# Design review: a minibinder against an actinomycete MmcQ/YjbR protein

The starting design was a helical minibinder of 67 residues, and it had no reliably predicted way of sitting on its target, an MmcQ/YjbR family DNA-binding protein from Actinomycetes. All structures described here, and all gains and losses, were computed rather than measured.

Target sequence: MTSPSDWIEHRRGDGELLGWMRPHGDGFVVIDLLGRECSGELDWFEAETLIEETGIGYLADPYELRLGGCEWVRVRITEVSVSQVRVKLEDWGDVNVPTVEHVLAFPPGDDLRRHEPHKPGM

Starting binder sequence: HLSPNEQFYLFKDVVRSLIRKGELREERFDEFIAEYGKYMSPSQLAIQKRVLRAQFRKQLDRYLAAQ

The predicted pose of the binder on its target:
């Protein structure tokens, strides 16, 4: 599945896709590489500026995936595209543990969330 | 007819070119519509024109403030 037809791509000068602007009202809402809205209504310049300033570094953050029930497990994002989002379970550097990956929809919905670094037990 | 995204990419290219040349002014929006509106469906033109005019105004204001 390609991105919705009314999403307008914004790329860095080297061609790297940074995100999208989705028309809304007289302006745009910024869409990140996980397909999630991350702004209110902005004008063209404001939307491009936000996308540039946000970058893609957030894809390297720790995330949590909800498996099969109510359990949240730590994951890292390994691939994003408009067709899928791939994540792998945290292996904590143990080379003897097989890599376990999950393929999620784009956008991945409520089962993928950012890990909060200040949660109790951190 | 051009898709809504192609219309917006064309609009951006024209505005950026005018800014680079130092030729952006209020009359350029109506000139753009006069030249390129024929490539837009009438229903899309009515909706898109409102959005494009709002965006043009914001760009023009930024341009004039920087002069």
């Amino acid at each position: 599945m390609t991105s919705p037809s009314d999403w307008i791509e914004h790329r860095r000068g080297d061609g790297e896709l940074l995100g999208w602007m989705r028309p809304h009202g007289d302006g745009f809402v910024v869409i990140d590489l996980l397909g999630r809205e991350c702004s209110g209504e902005l004008d063209w310049f404001e939307a491009e500026t936000l996308i540039e300033e946000t970058g893609i570094g957030y894809l390297a953050d720790p995330y949590e995936l909800r498996l099969g029930g109510c359990e949240w497990v730590r994951v890292r994002i390994t691939e994003v595209s408009v067709s899928q989002v791939r994540v792998k379970l945290e292996d904590w550097g143990d080379v003897n543990v097989p890599t376990v990956e999950h393929v999620l929809a784009f956008p991945p919905g409520d089962d993928l969330r950012r890990h909060e670094p200040h949660k109790p037990g951190m | 007819h051009l898709s809504p995204n192609e219309q917006f990419y064309l609009f951006k290219d024209v505005v950026r070119s005018l800014i680079r040349k130092g030729e952006l002014r209020e009359e350029r929006f109506d000139e753009f519509i006069a030249e390129y509106g024929k490539y837009m469906s009438p229903s899309q033109l009515a909706i898109q024109k409102r959005v494009l005019r709002a965006q043009f105004r914001k760009q023009l204001d930024r341009y004039l403030a920087a002069q």

Each step made one or more replacements in the running best, which at first was the starting design. Replacements and helix numbers always refer to the binder.

## The middle of helix 3 and the face of helix 1

Step 1 made R50M in helix 3, and predicted affinity was lower. Methionine kept a long, flexible side chain but gave up arginine's positive charge. Neither design had a dependable placement on the target, so no contact could explain the difference.

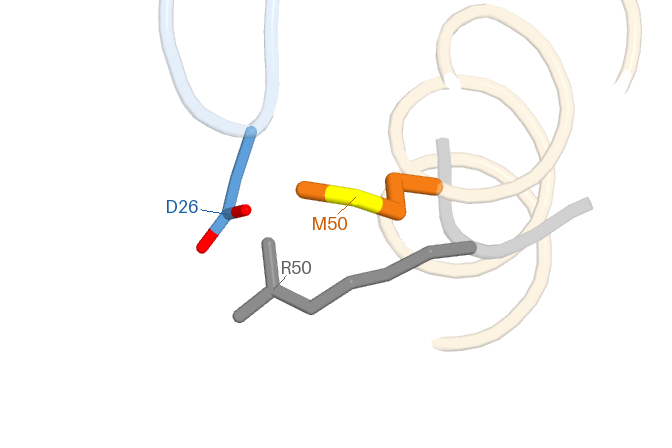
R50M beside target D26, with the old side chain in gray, the new one in orange and the target residue in blue. Each close-up shows one of several predicted models, with close polar atoms joined by dashes; the text goes by what most predictions agree on, which may be fewer bonds.

Step 2, N5E/K12Q in helix 1, probably lowered predicted affinity. Adding an acid and removing a base made the binder more negative, which may have suited this acidic target poorly. The binding position remained undefined, and the starting design stayed the running best.

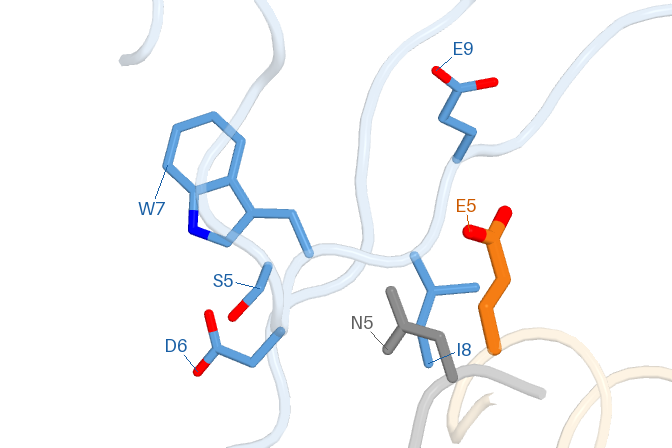
N5E with target residues S5, D6, W7, I8 and E9.

In step 3, R50V was expected to hurt. Valine is short, branched and less comfortable in a helix than methionine, yet both fared worse than arginine. That suggested the lost charge or hydrogen bonding mattered, although there were still no trustworthy contacts to check.

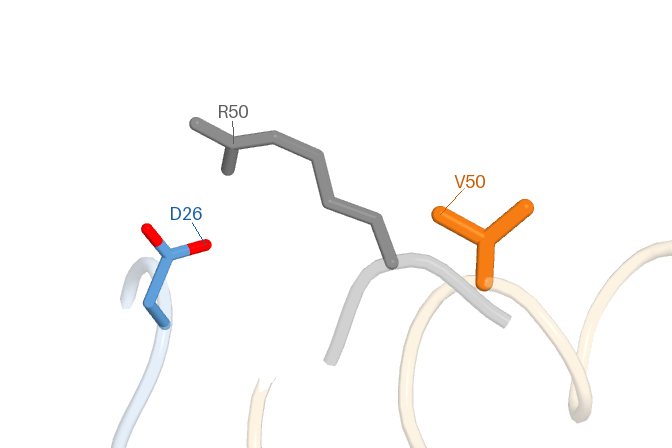
R50V shown with target D26.

Step 4 combined E27K/Q48F, and predicted affinity was far higher. The binder now took up a well-defined position. Its F48, in helix 3, lay against target D6, I8 and P23, while its K27, in helix 2, had no consistent contact with the target. An aromatic ring can cover the nonpolar surfaces of isoleucine and proline better than glutamine can, making F48 a plausible anchor. The charge reversal might also have helped at a distance, and neither replacement was tested alone. Both were carried forward in the new running best.

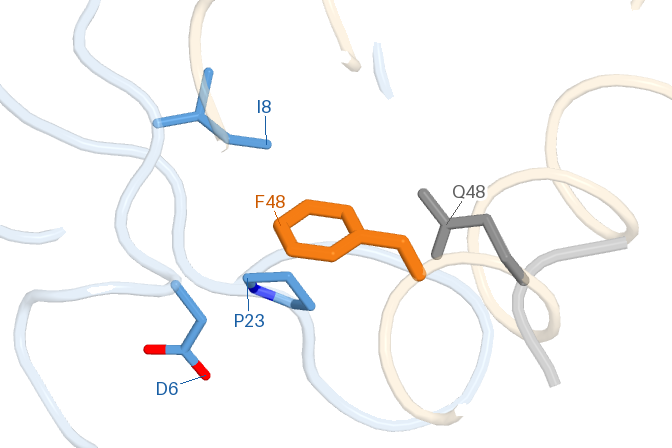
Q48F with target residues D6, I8 and P23.

## The edges of the interface, near target E9, D26 and D43

With N5L/K58R in step 5, predicted affinity was far lower. Binder N5 had rested against target E9 and hydrogen-bonded to its backbone, while binder K58 had lain against target D43. The variant could no longer be placed reliably. Leucine's side chain cannot form a hydrogen bond, and arginine keeps lysine's charge but changes its shape, so either could have contributed.

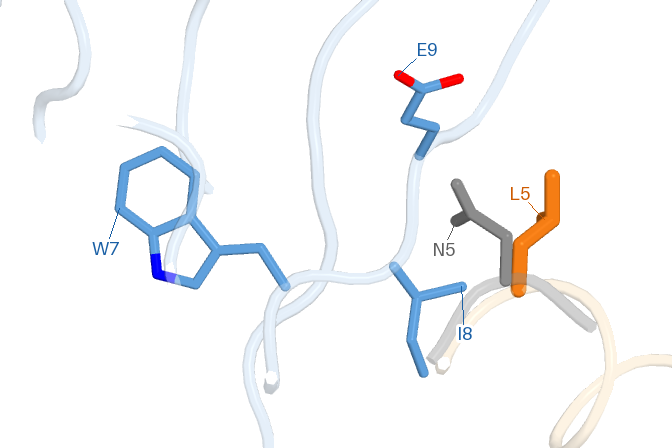
N5L beside target W7, I8 and E9.

Step 6, Q44Y/A54E, was expected to hurt greatly. Binder Q44 had only grazed target S5, whereas binder A54 had sat directly against target D26. The defined binding position disappeared. A larger, negative side chain beside an aspartate offered a plausible cause, but the tyrosine's share was unknown.

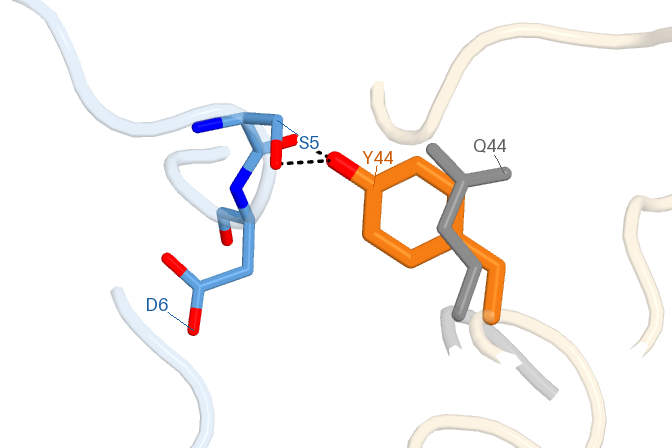
Q44Y with target S5 and D6.

Step 7 tried A54H alone and gave much lower predicted affinity. Alanine's methyl group had fitted against target D26, and with histidine there the binder had no settled placement. The likely inference was that this spot left too little room for a ring.

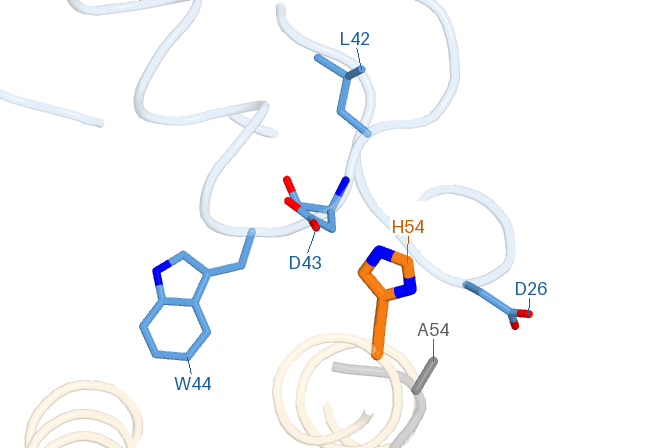
A54H, overlaid on the earlier design's pose, with target D26, L42, D43 and W44.

R62H, in step 8, also left predicted affinity far lower. Binder R62 had made only glancing contact with target D43, yet the variant's position became uncertain. So slight a contact did not explain so large a loss. Attraction between arginine and the acidic surface may have counted, since histidine is shorter and mostly neutral. The E27K/Q48F design remained the running best.

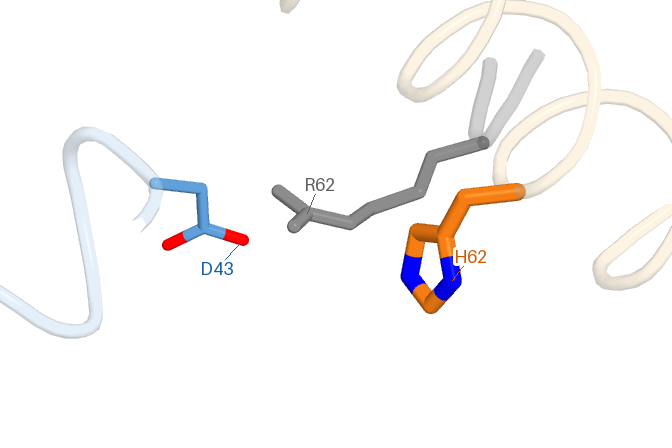
R62H, overlaid on the earlier design's pose, with target D43.

## The aromatic patch at target F28 and W44

Step 9 introduced K12N/Q55Y, a pair expected to hurt severely. Binder K12 had lain along target W44 and formed a salt bridge with target E48. Binder Q55 had hydrogen-bonded to the backbone of target D26 and W44 while fitting against F28, D43 and W44. No dependable complex emerged for the variant. Asparagine lacks lysine's reach and charge, and tyrosine cannot reproduce glutamine's amide, so both sites may have suffered.

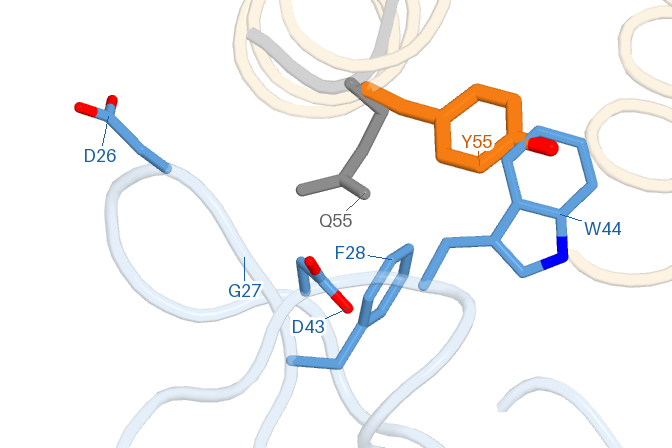
Q55Y, overlaid on the earlier design's pose, with target D26, G27, F28, D43 and W44.

Predicted affinity was far lower for Q55K alone in step 10. Glutamine's hydrogen bonds to the target backbone gave way to an unresolved interface. An amide can both donate and accept hydrogen bonds, whereas lysine's charged tip only donates. Even with target D26 and D43 nearby, positive charge was apparently no substitute for that arrangement.

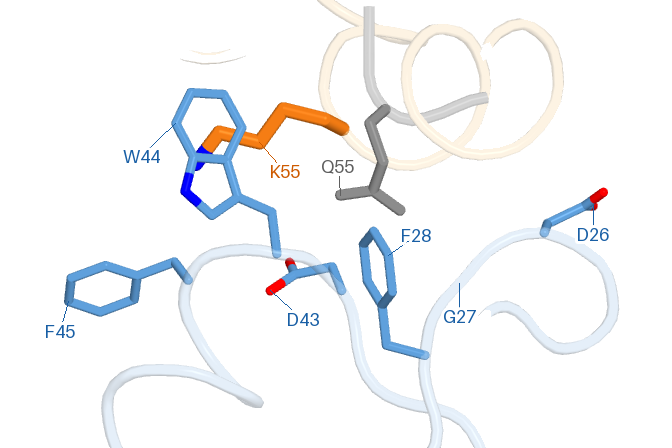
Q55K, overlaid on the earlier design's pose, with target D26, G27, F28, D43, W44 and F45.

Step 11 made F8Q in helix 1, and predicted affinity dropped sharply. Binder F8 had nestled among target I8, M21, F28 and W44, a hydrophobic cluster well suited to a phenyl ring. With glutamine, the binder lost its clear position. A polar amide would presumably fill that space less well and pay a price for leaving water.

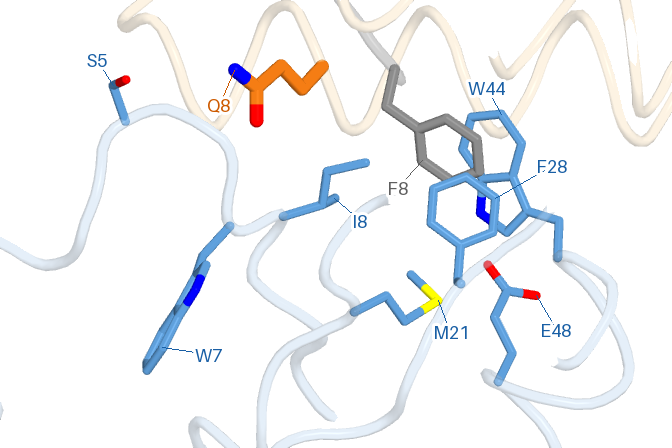
F8Q with target S5, W7, I8, M21, F28, W44 and E48.

The K12L/I47A pair of step 12 was expected to hurt a great deal. Binder K12 had engaged target W44 and E48, and binder I47 had leaned on target P23, but the variant's contacts could not be assigned. Leucine offered a nonpolar surface without the charge for a salt bridge, and alanine offered less reach toward the proline. Their effects were not separated, and the running best was unchanged.

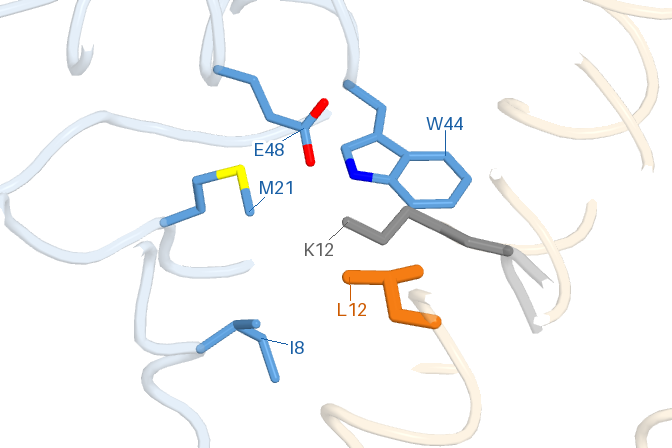
K12L with target I8, M21, W44 and E48.

## The target's N-terminal segment and its D26 loop

Step 13 made P4A near the start of helix 1, and predicted affinity was higher. Binder P4 had only brushed target S5, W7 and I8, whereas A4 settled against target D6. Removing proline's rigid ring may have let this end of the helix fit the target loop more closely. P4A joined E27K/Q48F in the running best.

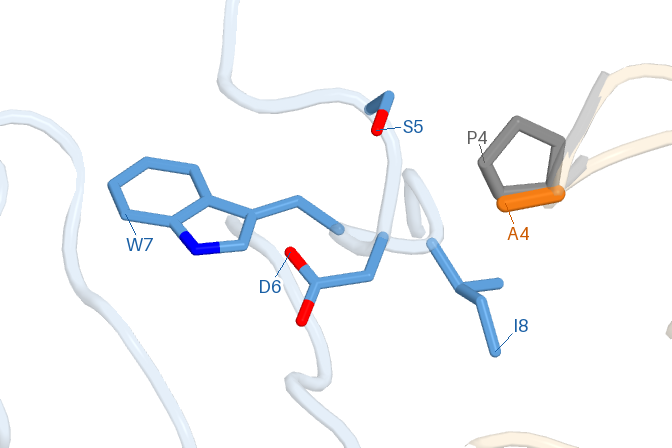
P4A beside target S5, D6, W7 and I8.

In step 14, Q55F gave far lower predicted affinity. Phenylalanine could not supply the hydrogen bonds that glutamine had made to the backbone of target D26 and W44, and the variant had no clear binding position. Together with Q55K, this suggested that the site depended on glutamine's size and polar geometry, despite the aromatic target residues around it.

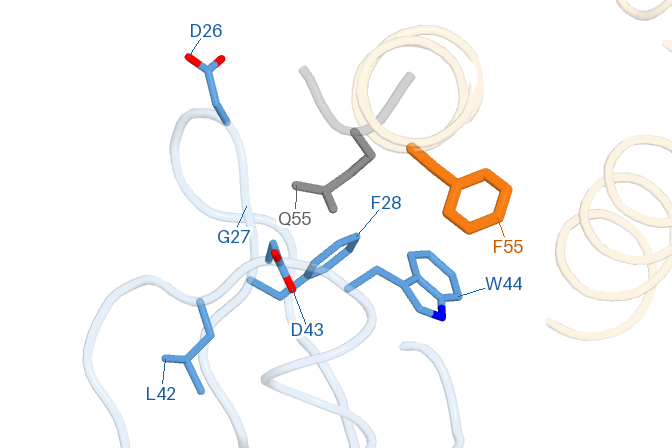
Q55F with target D26, G27, F28, L42, D43 and W44.

Step 15, A4Y/A54H, was expected to hurt heavily. Here the complex stayed well defined: binder Y4 reached target S5 as well as D6, and binder H54 met target D26 as alanine had. Elsewhere, binder N5 gained contact with target I8, but binder I47 and V51 lost target P23, and binder F48 lost target D6. The larger side chains may have shifted helix 3 away from the proline. That reading agreed with the result for A54H alone, though it left the effect of Y4 open. Neither replacement was kept.

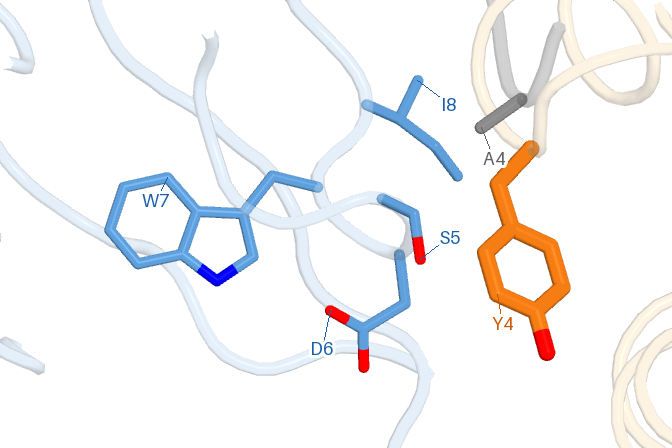
A4Y beside target S5, D6, W7 and I8.

Predicted affinity fell a long way with R50N/A54M in step 16. Binder R50 had formed a salt bridge with target D26, touched target G25 and hydrogen-bonded to that glycine's backbone. Binder A54 had also adjoined D26. The variant's placement was unreliable. Short, neutral asparagine could not keep the salt bridge, and methionine may have crowded the loop. Both explanations fitted the earlier replacements at these positions, but this pair could not distinguish them.

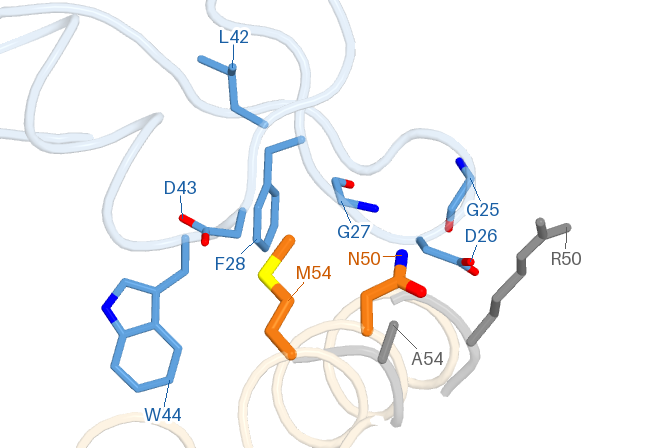
R50N/A54M, overlaid on the earlier design's pose, with target G25, D26, G27, F28, L42, D43 and W44.

Step 17 made N5T, which was expected to help. Threonine kept the hydrogen bond to the backbone of target E9, although asparagine's additional packing against that residue was gone. The contacts alone therefore did not explain the gain. A compact hydroxyl side chain may have made the same bond with less strain. The replacement was carried forward.

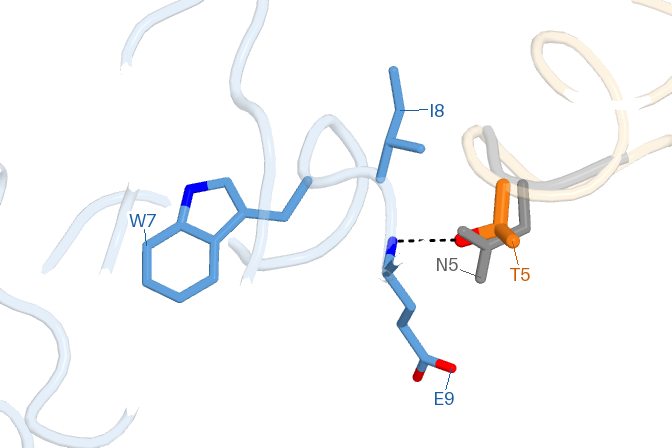
N5T beside target W7, I8 and E9.

## The interface as a whole

The best design overall was P4A/N5T/E27K/Q48F, with far higher predicted affinity than the start and a confidently modelled interface formed by helices 1 and 3.

Final binder sequence: HLSATEQFYLFKDVVRSLIRKGELREKRFDEFIAEYGKYMSPSQLAIFKRVLRAQFRKQLDRYLAAQ

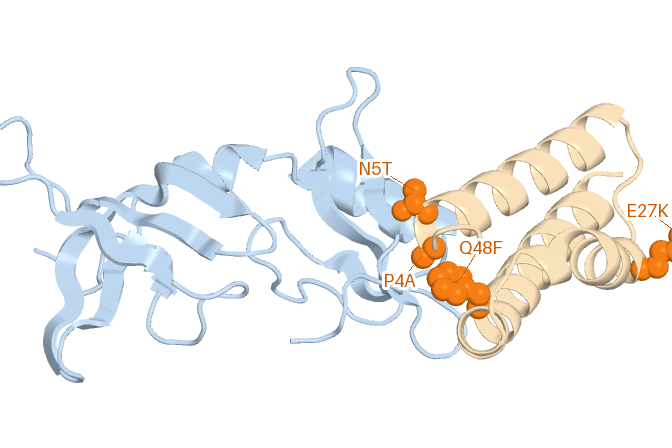
The whole final complex, with the target in pale blue, the binder in pale orange and the side chains of P4A/N5T/E27K/Q48F as orange spheres.

The predictions favored nonpolar cover over neighboring patches of the target. Binder F8 occupied the cluster of target I8, M21, F28 and W44, with binder F11 and Q59 also against W44. Binder I47, F48 and V51 gathered around target P23. Of these binder positions, only F8 was tested alone. F48 arrived as part of the largest gain, and the roles of F11, V51 and Q59 rested on modelled contacts only.

Around that core, the predictions favored specific polar side chains on the binder: glutamine at 55 for the backbone of target D26 and W44, threonine at 5 for the backbone of target E9, and long, positive residues at 50 and 12 for target D26 and E48, respectively. Near target D43, the binder retained K58, and arginine was strongly preferred to histidine at 62. Alanine was the best residue tried at binder positions 4 and 54, where the helices met target loops.

The predictions argued against adding bulk at binder position 54, putting a polar residue at 8, exchanging the amide at 55 for a ring or a charge, and removing the arginines at 50 and 62. Losing the charge at 12 or the hydrogen bond at 5 also looked unfavorable, although that evidence came only from paired replacements.